# A minibinder against dihydroorotate dehydrogenase

The target was a protein from Alphaproteobacteria annotated as dihydroorotate dehydrogenase, possibly a single domain of it. The site consisted largely of loops, with contributions from helices and strands.

Target sequence: MAYIYKIVPRNEWVEAEKLGLYNGSDIDAQDGFIHFSQEEQVADTANKHFRNQKDLLLICVDTHALDQNVLKYEISRGGALFPHLYGVLPLKSIVKIQEFLSDENGYFSFKERDD

The starting design was a 72-residue minibinder that met the site mainly through its third helix and C-terminal tail.

Starting sequence: PSREMMELLEEFHNANFEEGELEGQMERVRRKPRLSRREKRALIRYLQMIRGRLRFERRRRELGPEYYPPDP

All structures and binding outcomes described here were computed, and none was measured experimentally.

## The third helix

Trial 1 combined Gly52Ile and Arg53Val. Binder Gly52 had grazed the target loop from Ala29 to Gly32, and Arg53 had rested against target Tyr86. The predicted verdict was greatly reduced binding, and the variant could not be placed reliably. A branched side chain probably did not fit so near the loop, although the loss of the arginine may also have mattered.

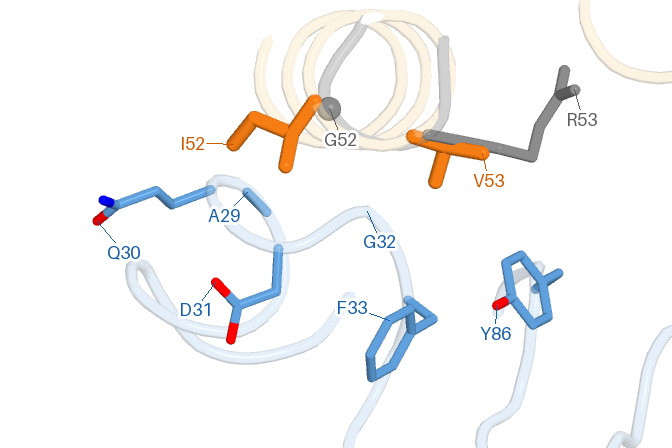
Gly52Ile and Arg53Val are overlaid on the earlier pose beside target Ala29 to Phe33 and Tyr86, with old side chains gray, new ones orange and target residues blue. Throughout, dashed lines are the polar contacts of just the one model drawn; the description keeps to bonds found in a majority of the models.

Trial 2 made Met49Phe, at a methionine lying against target Gly32 and Phe33. The mutant was predicted to bind less avidly than the running best. The ring also reached target Asn23, Asp28, Ala29 and Ile34, but binder Tyr46 lost its contact with target Gly87. A rigid ring may have crowded a spot to which flexible methionine could adapt.

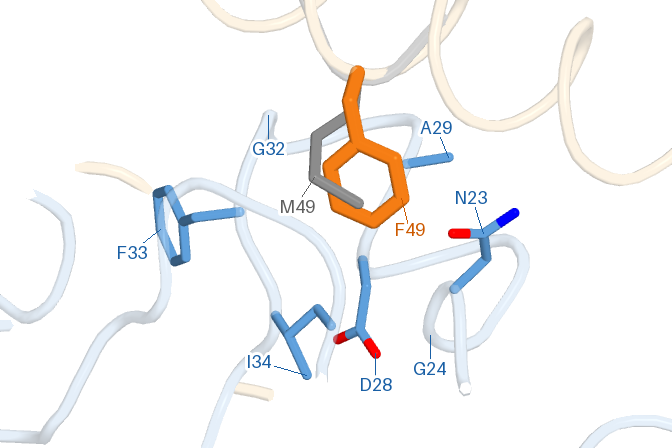
Met49Phe is shown among target Asn23, Asp28, Ala29, Gly32, Phe33 and Ile34.

Trial 3 paired Ala42Lys with Arg45Tyr. The backbone of binder Ala42 had hydrogen-bonded to target Asn23. Arg45 had formed a salt bridge with target Asp26, bonded to the backbone of Gly24 and Ser25, and leaned on Asn23 and Ala29. This variant was modelled as a far weaker binder, with no dependable pose. The bulky newcomers may have disrupted the polar network, but neither could be blamed alone.

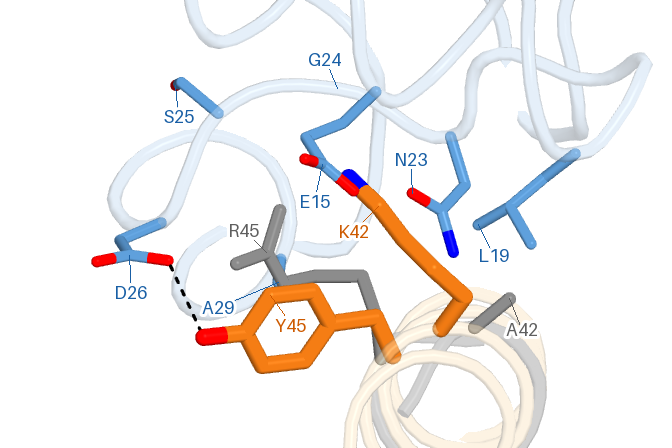
Ala42Lys and Arg45Tyr appear beside target Glu15, Leu19, Asn23 to Asp26 and Ala29.

## The N-terminus

Trial 4 introduced Pro1Ser, where the proline had only brushed target Leu19 and Gly20. In silico, affinity was about on par with the running best. The serine made no lasting contact, while binder Ala42 gained target Leu19 and binder Met5 lost target Leu21. The first residue seemed to contribute little.

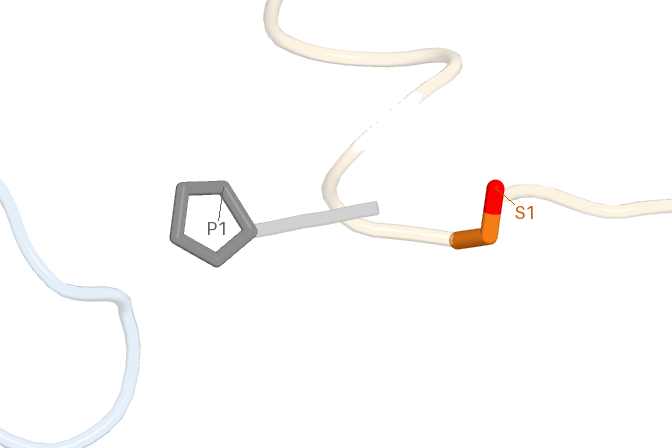
Pro1Ser is shown with the old binder overlaid on the new pose and no target residue near enough to draw.

## The helical face and its flanks

Trial 5 made Arg45Gln, replacing the arginine that engaged target Asp26 and its neighbours. The binder was expected to bind about as tightly. Glutamine lost the salt bridge but kept the hydrogen bonds to the backbone of target Gly24 and Ser25, and binder Met49 spread onto target Asp28, Ala29 and Ile34. Donating those bonds may have mattered more than the charge, or the added packing may have compensated.

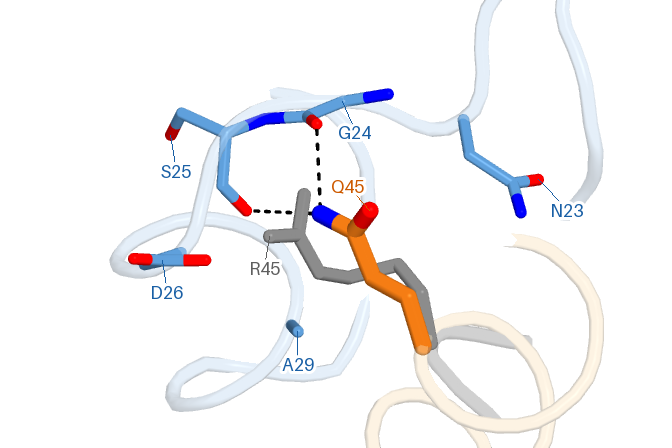
Arg45Gln faces target Asn23 to Asp26 and Ala29.

Trial 6 combined Tyr46Met and Arg53His. The tyrosine had covered target Gly87 and Val88, and the arginine had touched Tyr86. Predicted affinity went down. Histidine retained Tyr86, but methionine only skimmed target Asn23, and other contacts shifted across the interface. Loss of the aromatic packing was a plausible cause, though it was not tested separately.

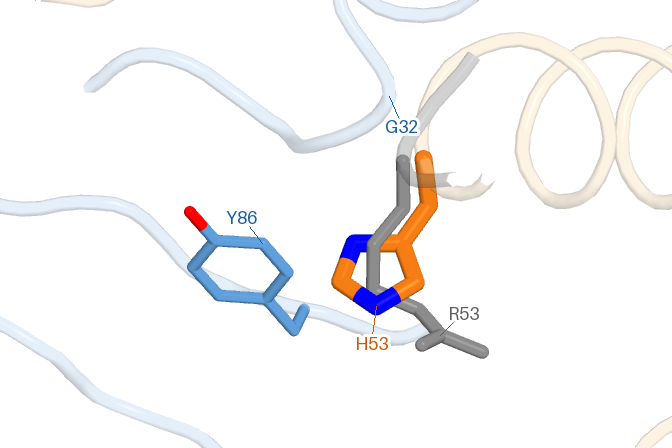
Arg53His is shown with target Gly32 and Tyr86.

Trial 7 joined Gly52Tyr, beside the target's Ala29 to Gly32 loop, with Tyr68Val, at a tail residue lying on target Ile75 and Ser76. The computed verdict was sharply reduced binding, and no convincing pose emerged. As in trial 1, this suggested little room at position 52, although both trials included a second mutation.

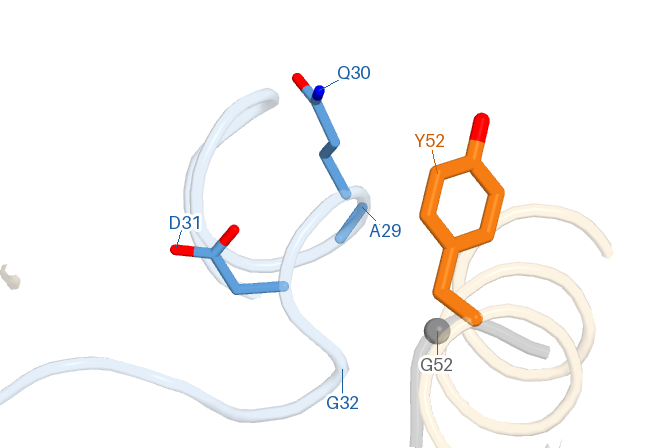
Gly52Tyr is drawn against target Ala29, Gln30, Asp31 and Gly32.

Trial 8 paired Arg38Met with Pro72Ala. Binder Arg38 had made a salt bridge to target Glu15 while touching Leu19 and the like-charged Lys18. Pro72 had rested on target His35, its backbone bonded to His49. The mutant was predicted to bind much as the running best did. Methionine still touched the arginine's partners, alanine made only glancing contact, and binder Asp71 gained a salt bridge to target Arg77. That bridge and relief from repulsion by Lys18 may have offset the losses.

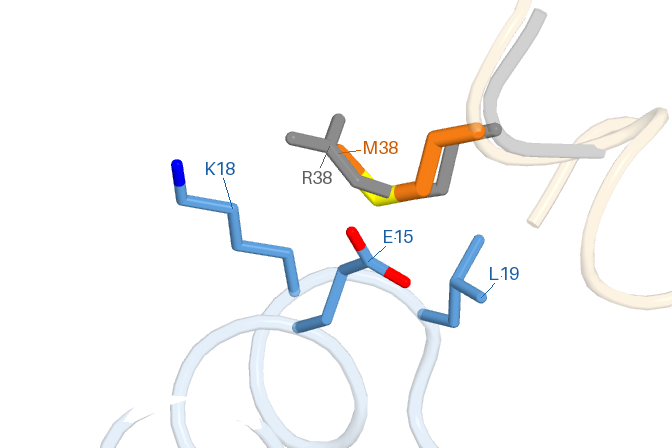
Arg38Met lies alongside target Glu15, Lys18 and Leu19.

Trial 9 made Met5Phe and Ala42Gln. Binder Met5, in the first helix, had contacted target Leu19 and Leu21, and the Ala42 backbone had bonded to target Asn23. The variant was modelled as a weaker binder. Phenylalanine kept only Leu21. Glutamine reached Leu19 and added a hydrogen bond to Asn23, but binder Arg45 lost its bond to target Ser25 and its contact with Ala29. The new interactions perhaps came at the expense of better ones.

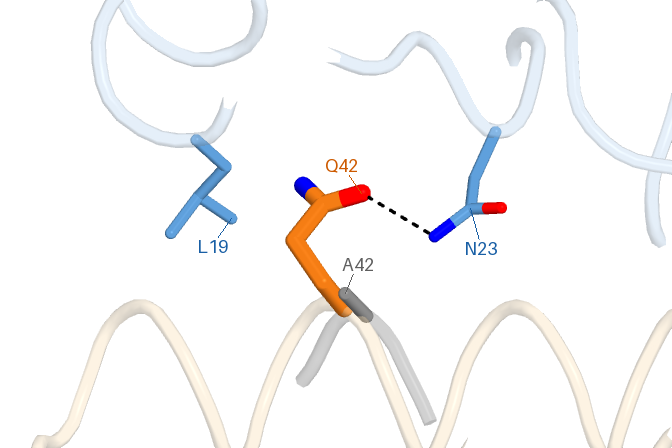
Ala42Gln is shown with target Leu19 and Asn23.

## The tail and the supporting scaffold

Trial 10, still built on the starting design, combined Leu63Tyr and Pro72Trp. Binder Leu63 had made no persistent target contact, whereas Pro72 had met target His35 and His49. In silico, affinity improved, and both mutations were carried forward. Tryptophan nestled against target His35, Thr45 and His49, and its backbone bonded to Ser76 and Arg77. Tyr63 stayed off the target, so the indole's broad surface was the likelier explanation, though the pair was never separated.

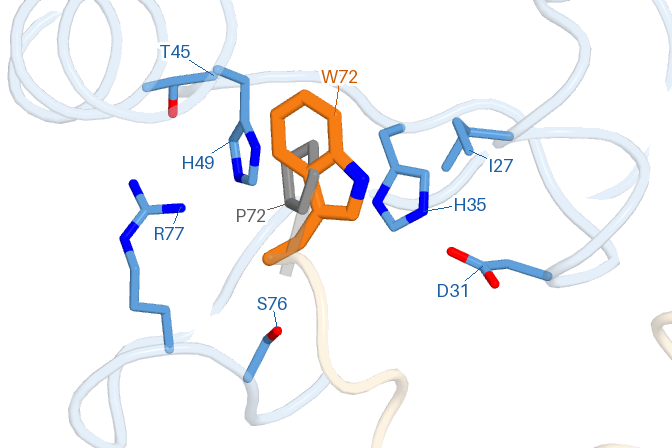
Pro72Trp sits among target Ile27, Asp31, His35, Thr45, His49, Ser76 and Arg77.

Trial 11 made Trp72Tyr in the new running best, exchanging the ring that lay on target His35, Thr45 and His49. The binder was expected to bind about as tightly, and tryptophan stayed. Tyrosine contacted target Ile27, His35, His49 and Phe50, suggesting that this patch accepted either aromatic residue.

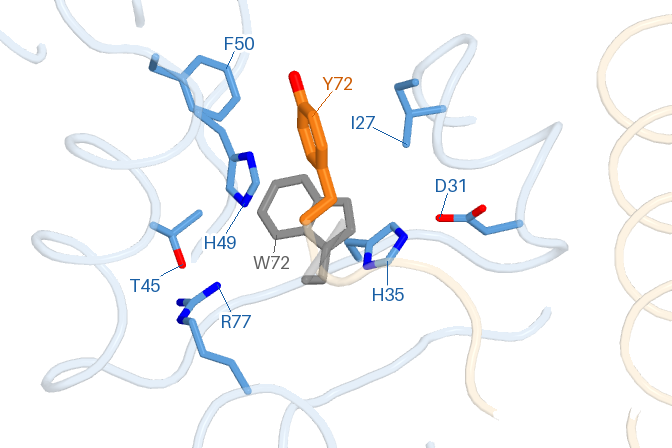
Trp72Tyr is shown with target Ile27, His35, Thr45, His49 and Phe50.

Trial 12 paired Tyr46Phe with Asp71Pro. In the running best, Tyr46 had touched target Val88, and the Asp71 backbone had bonded to target His49. Computed affinity went down. Phenylalanine kept Val88, while proline lost the hydrogen bond and merely grazed target Ile27 and His49. Proline's constrained backbone may have suited the tail poorly, but the missing tyrosine hydroxyl could also have contributed.

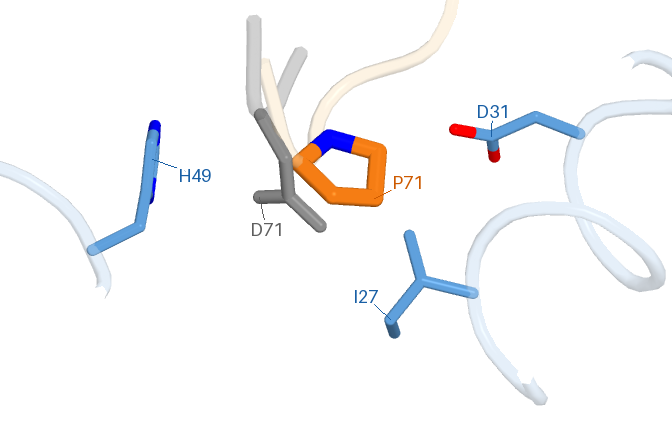
Asp71Pro appears near target Ile27, Asp31 and His49.

Trial 13 made Asn16Asp and Glu66Tyr, at binder loop positions without stable target contacts. The predicted verdict was improved binding, and both joined the running best. Neither new residue engaged the target, so direct contacts did not explain the gain. The tail did rearrange: binder Pro70 gained a backbone bond to target Arg77, Asp71 settled against His49, and the Trp72 backbone bonded to His35. Binder Tyr68 and Pro69 released target Ser76 and Phe33, respectively.

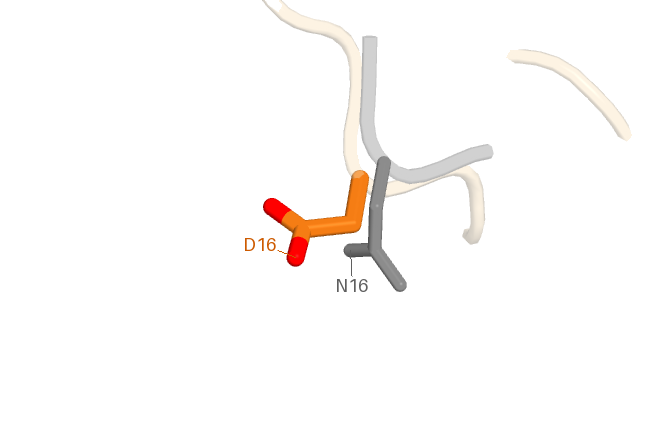
Asn16Asp is shown with no target residue within drawing range.

## The helices against the target loops

Trial 14 combined Leu9Val and Tyr46Phe. The leucine had lightly touched target Leu21 and Val88, and the tyrosine had covered Gly87 and Val88. The mutant was predicted to bind less avidly than the running best. Valine fell out of contact, phenylalanine preserved the ring's packing, and binder Pro70 lost its bond to target Arg77. A second setback involving Tyr46Phe hinted that the hydroxyl mattered, although neither trial isolated it.

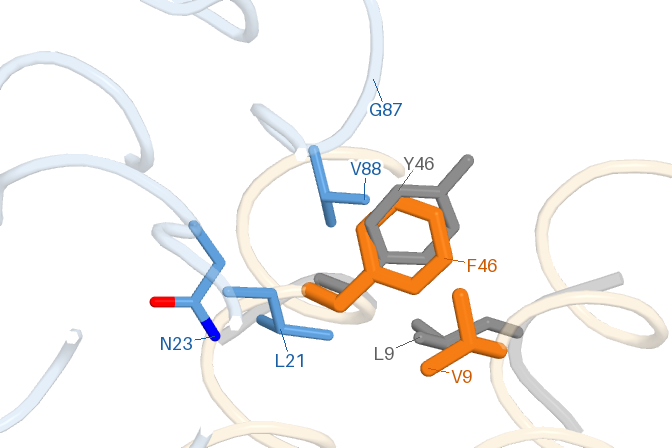
Tyr46Phe and Leu9Val are drawn with target Leu21, Asn23, Gly87 and Val88.

Trial 15 paired Arg45Glu with Pro69Ser. The arginine had held the target loop from Asn23 to Asp26, and the proline had lain on target Ile75 and Ser76. This variant was modelled as a weaker binder. Glutamate lost the hydrogen bonds and placed a negative charge beside Asp26, serine scarcely reached Ile75, and binder Pro70 again lost its bond to Arg77. Unlike glutamine, a carboxylate cannot donate hydrogen bonds, which together with repulsion probably contributed.

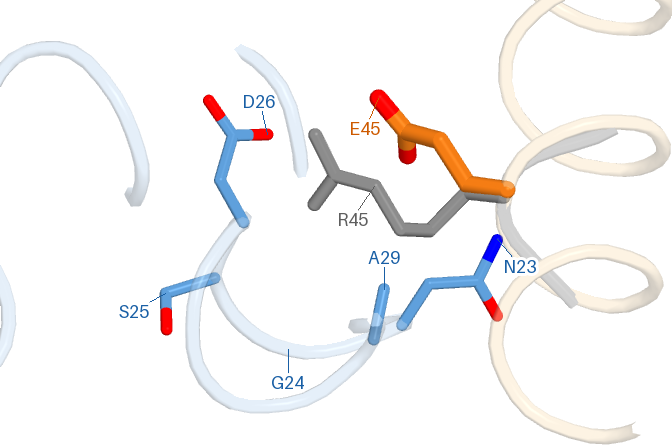
Arg45Glu faces target Asn23 to Asp26 and Ala29.

Trial 16 introduced Phe56Arg, at a third-helix position with no consistent target contact. In silico, affinity improved over the running best, and the mutation was kept. Arginine hydrogen-bonded to target Tyr86 and the backbone of Asp31, and lay against Phe33. Its length and polar tip apparently reached partners unavailable to phenylalanine.

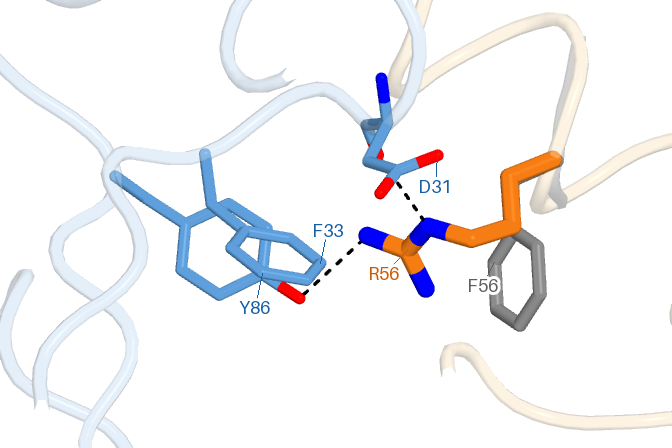
Phe56Arg is shown with target Asp31, Phe33 and Tyr86.

## The whole interface

The best design came from trial 16 and carried Asn16Asp, Phe56Arg, Leu63Tyr, Glu66Tyr and Pro72Trp. It was predicted to bind far better than the starting design, with a confidently modelled interface.

Final sequence: PSREMMELLEEFHNADFEEGELEGQMERVRRKPRLSRREKRALIRYLQMIRGRLRRERRRREYGPYYYPPDW

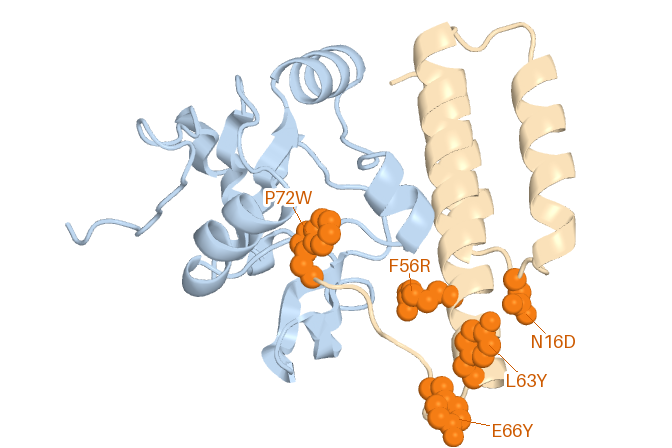
The final complex shows the target in pale blue, the binder in pale orange and side chains changed from the start as orange spheres.

The predictions favored a third helix that offered hydrogen-bond donors and well-fitted packing to the target loops. That meant arginine or glutamine at binder position 45 for the backbone of target Gly24 and Ser25, tyrosine at 46 over Gly87 and Val88, and flexible methionine at 49 against Gly32 and Phe33. Arginine remained at 53 beside target Tyr86, and arginine at 56 gave the only gain traceable to a single mutation. In the tail, the favored designs kept Asp71 near target His49 and Arg77 and placed tryptophan or tyrosine at 72 against His35 and His49.

The predictions argued against phenylalanine at binder position 49. With the caution due to paired mutations, they also disfavored bulk at 42 and 52, a negative charge or aromatic ring at 45, replacement of Tyr46, and proline at 71.